# Fitting a minibinder to ribosome-binding factor A

Ribosome-binding factor A is a bacterial protein that helps the small ribosomal subunit mature. The target here came from Polyangiaceae, and its sequence may represent just one domain.

Target sequence: MGKDRSRSRAGARSGVDADSLFGGTAARKAQRKERQLCRQVQEAVSDALAALRDDVLQDVWVMDVEPAPDASRLAVIVRGGPSSPPDEVVARLERVAGYVRSEVAAAITRKRAPTLTFQVLPPEVAP

The site spans an acidic helical stretch, a neighboring strand and several loops. An 83-residue minibinder faced it with its second and third helices.

Starting binder: MSPLERFKKAVERLEKAENLTEEKLVVFRKAYNRFFYPKIQVEKAYVASGGDPELKKLIDEMNELIAEFRKVNKKRRDEVRAQ

Backbone model:
């Protein structure tokens, strides 16, 4: 026998199971809320950029919004028009980042708005 | 109406619209932004198909329409700002 842990092992293993098994359901619900948040942020960023008078930023597409690493910090992934160098898109986004963050915070009705980082992809090439 | 047809109409309306303002221009840029998702879906289907030529043709149409929107938007935006 009788290892203290070994016989208690059945107890310890049964103590692990139920919450671990059902944690998958809670994880799926959290993932759905996170995806919903990302979609809301993607739309809000897109709308904020569409409202700007900046010629370069008006052509920018928000390709995706991803947790980086979770819902409190999101990566906003963008691509400019074919004539817009990525470095120029970065510079213009940096100048309006405060405005964009404010517009996103106003558009989502959460108690705490996520922080946003911006990643600019190379211009799209026709597939 | 398909996403392609809807966006094509938006480009036509932008080109022909009377009494444009900066506020009205935003509506068209939002339509442009909304076209991203349909385009990505077609591109994913093209890759998944191994290069279906009908999907390539559709992608080419979408890209041409995107280029046309950018040209028309720039033109009408410049007109509004010159007023």

All structures and binding outcomes here were computed, not measured. Each mutant was built from the baseline, the best design up to that point, and compared with it.

## The middle and edges of the binding face

Glu22Gly, Arg29Gln and Lys30Arg together made the binder far inferior to the starting design in predicted binding. Binder Glu22 had formed a salt bridge with target Arg53, while binder Arg29 and Lys30 lay against target Ala50 and Asp47, respectively. The mutant could not be placed reliably, so its contacts were unknown.

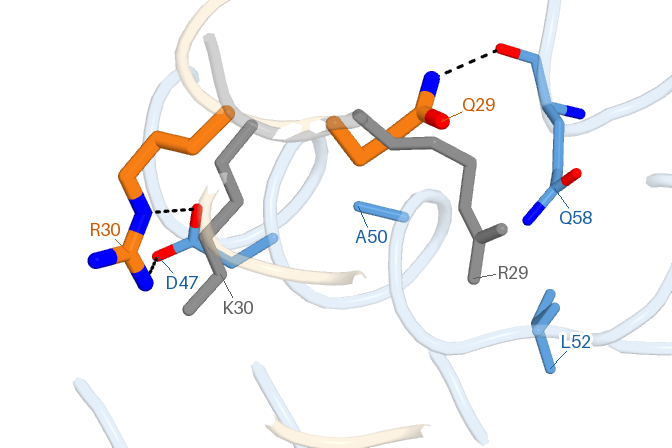
Arg29Gln and Lys30Arg near target Asp47, Ala50 and Gln58, with old side chains in gray, new ones in orange and target residues in blue. These views use one predicted model apiece and draw its polar contacts as dashes; the text goes by what most predictions agree on, which may be fewer bonds.

Asn63Val with Ile66Phe weakened predicted binding. Binder position 63 only brushed target Pro127 either way. Ile66 had rested on target Trp61, but phenylalanine found no lasting contact and the binder shifted. The larger ring may have fitted poorly there.

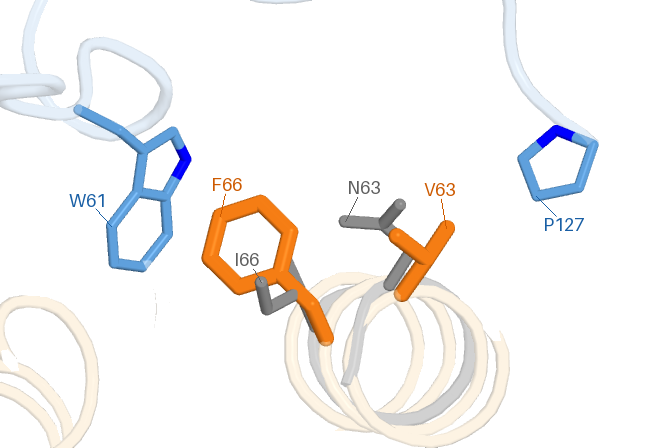
Asn63Val and Ile66Phe near target Trp61 and Pro127, with the old binder laid onto the new pose.

Asn63Ser alone came out stronger than the baseline in the predictions. Where asparagine had grazed target Pro127, serine hydrogen-bonded to target Glu124, plausibly because its small hydroxyl suited that acidic edge. Binder Ile40 also reached target Met63, although binder Tyr32 lost its contacts. This mutant became the baseline.

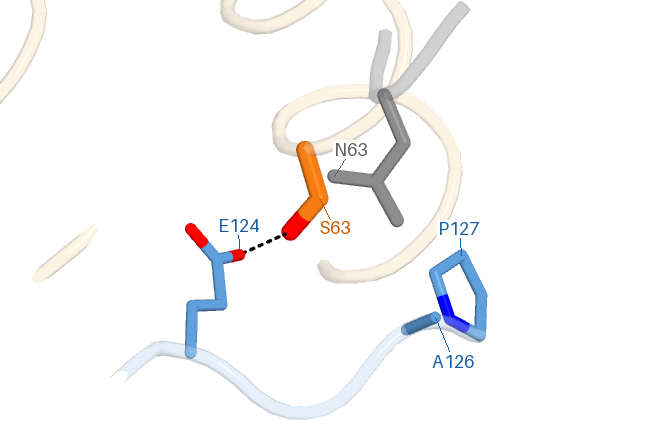
Asn63Ser beside target Glu124, Ala126 and Pro127.

## Along the target's helix and strand

With Tyr37Met, Lys39Phe and Lys74Ile, predicted affinity decreased. Binder Met37 engaged target Gln42 and Glu43, where tyrosine had only skimmed Gln42. Phe39 traded a salt bridge to target Glu124 for contact with target Trp61 and Met63, and position 74 stayed uninvolved. The binder shifted and its Asn33 left target Ser46, which may have outweighed the new packing.

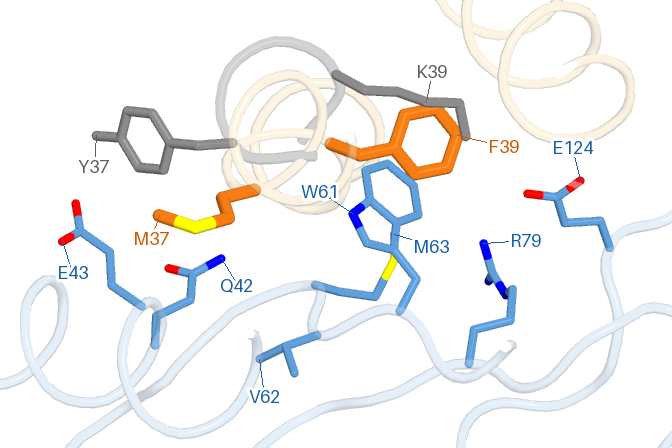
Tyr37Met and Lys39Phe with target Gln42, Glu43, Trp61, Met63 and Glu124.

Lys30Arg on its own was modelled as strongly unfavorable. Arginine kept lysine's contact with target Asp47 and added a salt bridge. However, binder Arg34 lost its own bridge to that aspartate, and binder Val26 left target Ala51. The bulkier group may have displaced its neighbors: a new salt bridge is not necessarily a net gain.

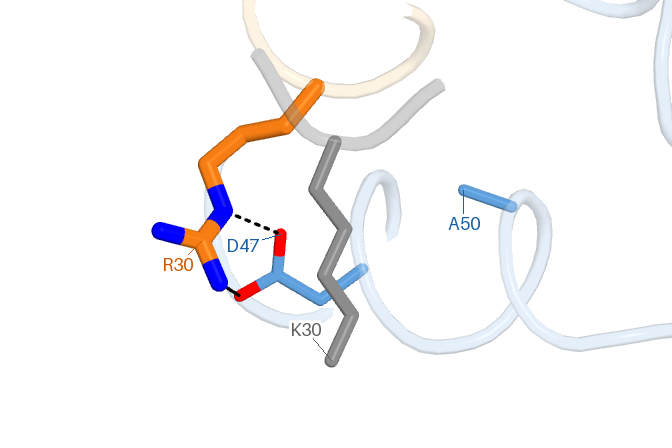
Lys30Arg beside target Asp47 and Ala50.

The predicted consequence of Arg29Lys with Ile66Met was much weaker binding. Binder Arg29 had hydrogen-bonded to target Gln58 and the backbone of target Ala50. Lysine bonded instead to the backbone at target Gln58 and Val60, while Met66 lost isoleucine's contact with target Trp61. The pose moved, so keeping the charge and hydrophobic character had not preserved the fit.

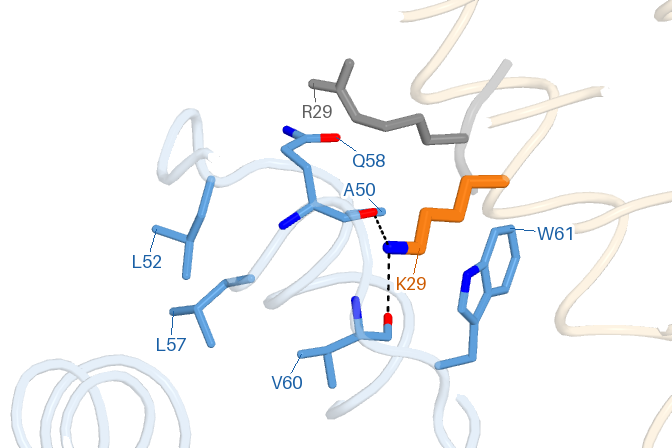
Arg29Lys among target Ala50, Gln58, Val60 and Trp61.

Arg29Lys, Ile66Ser and Arg77Asn also left the binder far inferior to the baseline in the model. Binder Lys29 again missed the backbone bond to target Ala50, and Ser66 had no stable contact with target Trp61. Binder Arg77 had paired with target Asp55 and hydrogen-bonded to target Gln58, but the short, neutral asparagine only grazed Gln58. The pose shifted here too.

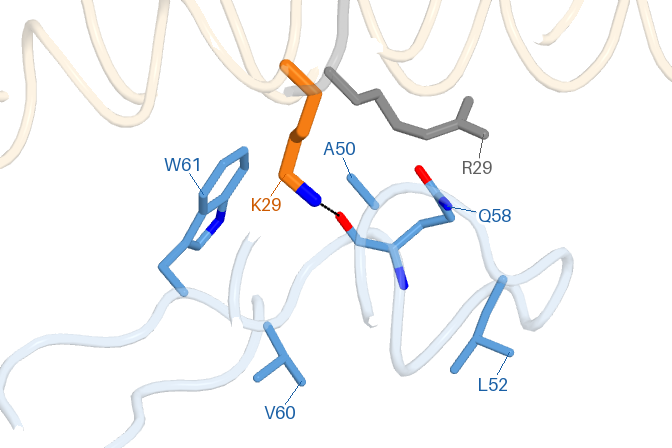
Arg29Lys with target Ala50, Leu52, Gln58, Val60 and Trp61.

## The charged end and the center

Glu22Arg with Arg77Met greatly weakened predicted binding. The original binder residues had formed salt bridges with target Arg53 and Asp55, respectively. No trustworthy pose emerged, but reversing one charge and removing the other probably spoiled that complementarity.

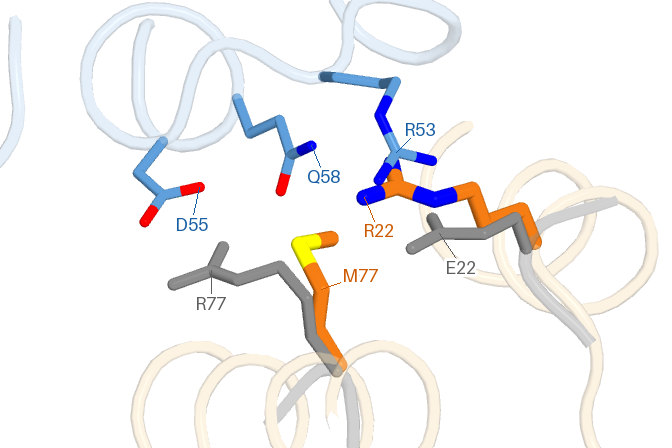
Arg77Met and Glu22Arg near target Arg53, Asp55 and Gln58, with the mutant laid onto the earlier pose.

Against the baseline, Lys30Glu, Asn33Leu and Phe36Trp were computed to be far weaker. The original residues had met target Asp47, Ser46 and Trp61, respectively, and the mutant's placement was uncertain. Glutamate could repel the aspartate, leucine cannot make asparagine's side-chain hydrogen bond, and tryptophan needs more room, but these effects could not be separated.

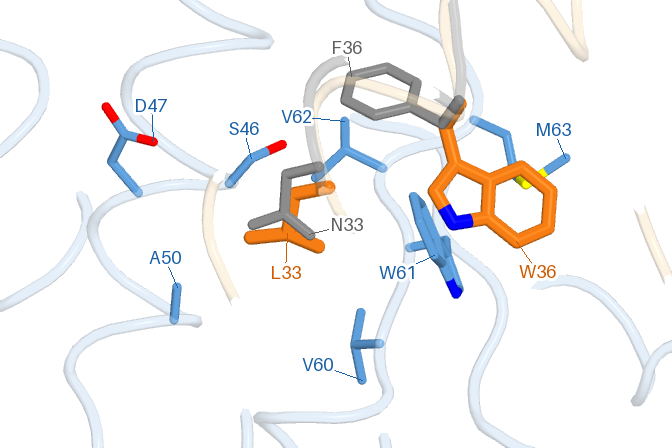
Phe36Trp and Asn33Leu near target Ser46, Trp61 and Met63, with the mutant laid onto the earlier pose.

With Arg29His, expected affinity fell. Histidine still touched target Ala50 and Gln58, but its backbone hydrogen bond went to Gln58 instead of Ala50. Binder Arg34 also lost its bridge to target Asp47. Since lysine had missed the same Ala50 bond, arginine's long, forked side chain may be especially suited to this spot.

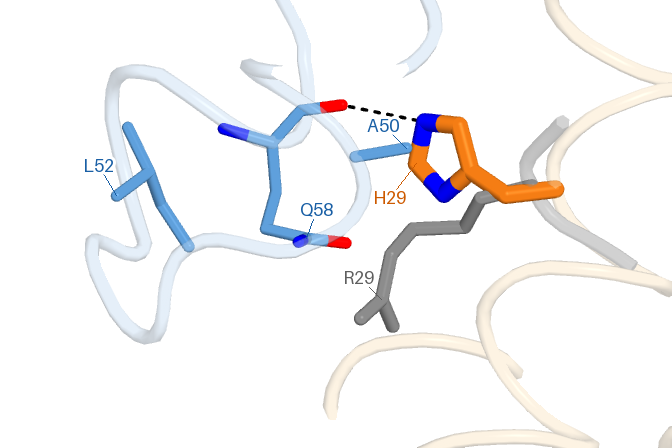
Arg29His beside target Ala50, Leu52 and Gln58.

Tyr32Arg with Gln41Glu was predicted to be favorable. Binder Tyr32 had no persistent contact in the baseline, whereas arginine formed a salt bridge with target Asp59 and a hydrogen bond to the backbone of target Gln58. Position 41 stayed off the interface, making Arg32 the likelier contributor, though it was not tested alone. Both swaps were carried forward.

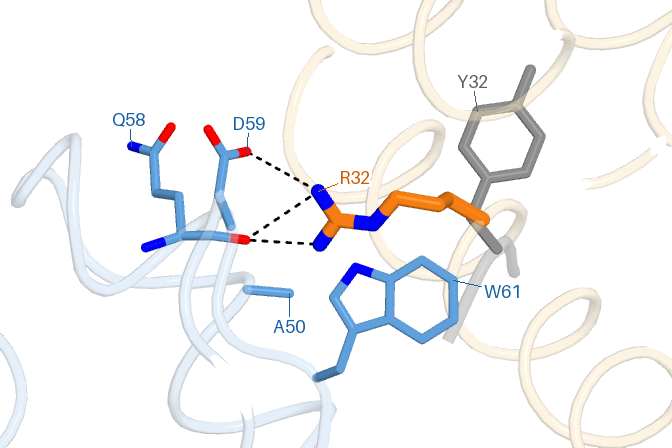
Tyr32Arg with target Ala50, Gln58, Asp59 and Trp61.

## Around the hydrophobic patch

The modelled consequence of Lys9Ala, Tyr37Met and Asn73His was strengthened binding. Their own contacts explained little: binder position 9 stayed away, 37 still lay against target Gln42, and 73 still brushed target Gln58. Elsewhere, binder Arg32 settled against target Trp61 and binder Phe36 against target Met63, while binder Lys39 lost contacts. The swaps may have reseated the helix, and all three joined the baseline.

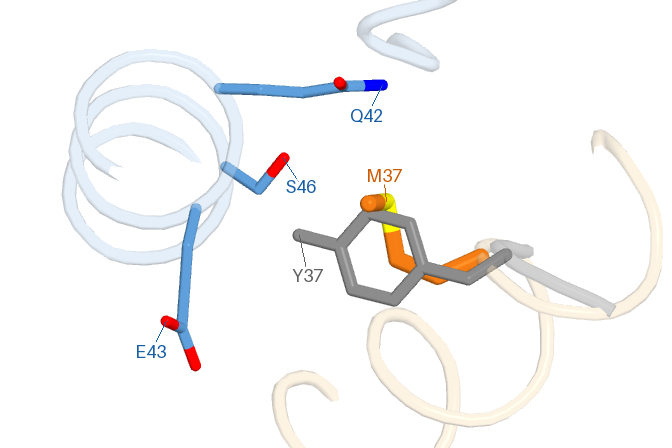
Tyr37Met beside target Gln42, Glu43 and Ser46.

Arg34Tyr with Arg81Ala made the binder inferior in predicted binding. Binder Arg34 had bridged to target Glu43 and Asp47, and binder Arg81 had held target Asp55 and the backbone of target Arg53. Neither neutral replacement kept a stable contact, suggesting a cost to removing positive charge from this acidic face.

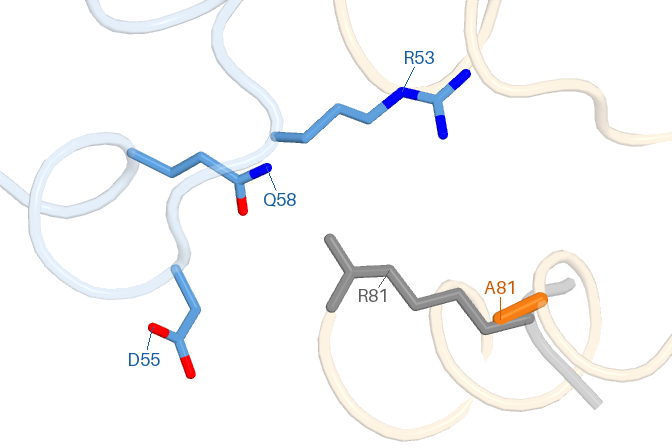
Arg81Ala near target Arg53, Asp55 and Gln58.

Asn19Gly with Phe36Val weakened binding in the model. Binder position 19, in a loop, made no lasting contact either way. Phe36 had spanned target Trp61 and Met63, but valine reached only Trp61 and was probably too small to cover the patch.

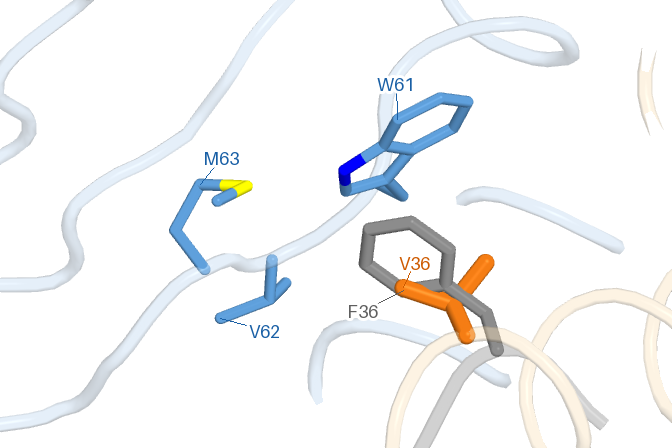
Phe36Val against target Trp61, Val62 and Met63.

Asn19Asp with Ser63Arg was predicted to be weaker than the baseline. Position 19 again stayed clear. Binder Ser63 by now only skimmed target Pro127, and arginine added a salt bridge to target Glu124. However, binder Arg32, Phe36 and Met37 lost contact with target Trp61, Met63 and Gln42, respectively, perhaps a poor trade for a bridge at the edge.

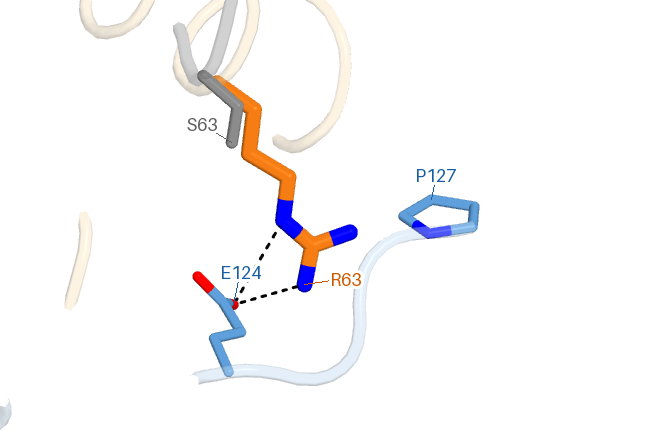
Ser63Arg near target Glu124 and Pro127.

## Polar contacts on helices 2 and 3

With Arg32Phe, Asn33His and Lys57Ala, predicted affinity dropped sharply. Binder Phe32 gave up arginine's bonds to target Gln58 and Asp59 and only grazed target Trp61. His33 hydrogen-bonded to the backbone of target Val60 instead of Ser46, while position 57 remained uninvolved. The binder shifted, and its Phe36 and Ile40 both left target Met63, likely adding to the cost.

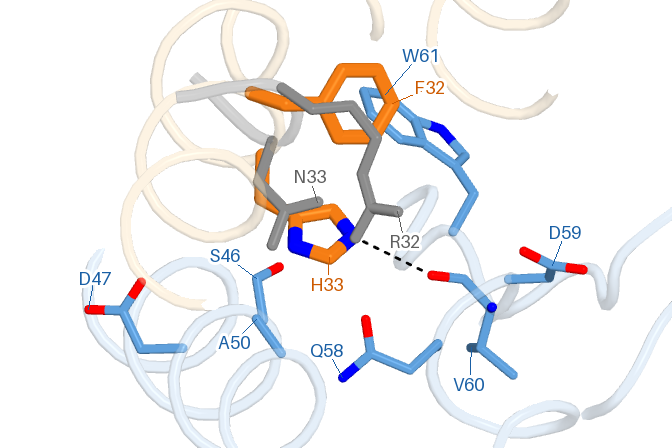
Asn33His and Arg32Phe among target Ser46, Gln58, Asp59, Val60 and Trp61.

Val26Ile, Glu43Phe and Arg77Thr were computed to be strongly unfavorable. Binder Ile26 touched target Ala51 as valine had, and binder position 43 had no stable partner before or after. Thr77 lost arginine's hold on target Asp55 and Gln58, the most obvious suspect, although packing also loosened around target Trp61 and Met63.

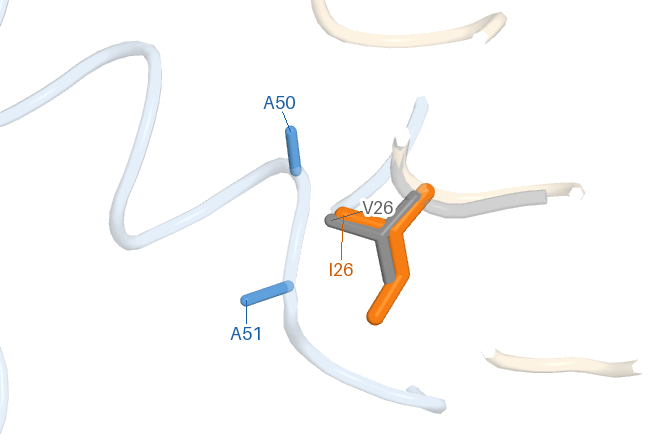
Val26Ile beside target Ala50 and Ala51.

The predicted consequence of Arg32Phe, Arg34Tyr and Arg77Lys was greatly weakened binding. Binder Lys77 preserved the salt bridge to target Asp55 and the hydrogen bond to target Gln58. Phe32 kept only its contact with target Trp61, and Tyr34 lost the bridges to target Glu43 and Asp47. The two aromatic swaps therefore looked more responsible, though none was isolated.

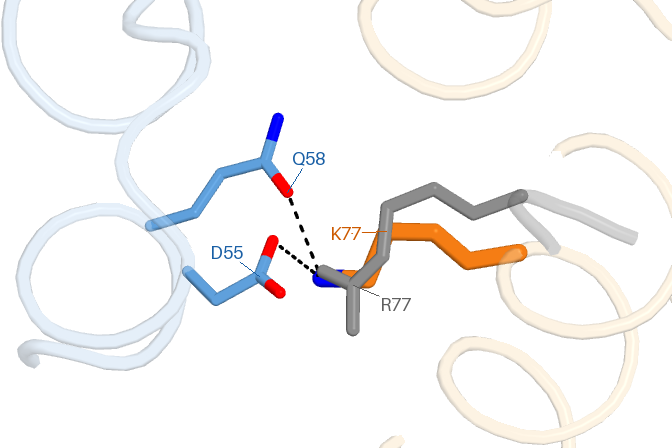
Arg77Lys with target Asp55 and Gln58.

## The interface as a whole

The best design carried Lys9Ala, Tyr32Arg, Tyr37Met, Gln41Glu, Asn63Ser and Asn73His. It was predicted to bind far better than the starting binder, with a confidently modelled interface.

Final binder: MSPLERFKAAVERLEKAENLTEEKLVVFRKARNRFFMPKIEVEKAYVASGGDPELKKLIDEMSELIAEFRKVHKKRRDEVRAQ

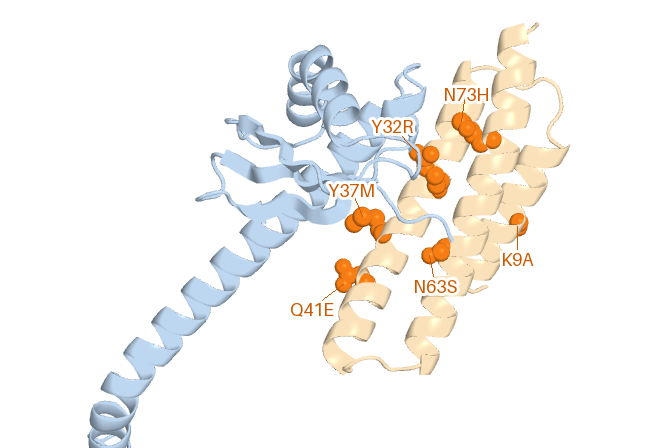
The final complex, with the target in pale blue, the binder in pale orange and side chains that differ from the start as orange spheres.

The predictions favored long, positive side chains along the target's acidic face. Binder Arg34 met target Glu43 and Asp47, Arg32 and Arg70 met target Asp59, and Arg77 and Arg81 met target Asp55. Binder Glu22 supplied the opposite charge for target Arg53. Binder Arg29 and Asn33 hydrogen-bonded to the target backbone at Ala50 and Ser46.

They also favored closely fitted hydrophobic contacts, with binder Phe36, Ile40 and Ile66 covering the target's Trp61 and Met63 patch, Val26 on target Ala51 and Met37 on target Gln42. At binder position 63, small, polar serine was preferred.

The clearest swaps to avoid, each tested alone, were arginine for binder Lys30 and histidine for binder Arg29. With less certainty, because those swaps came in groups, the predictions also disfavored resizing Phe36, replacing Ile66, or removing the positive charge at binder positions 32, 34, 77 and 81.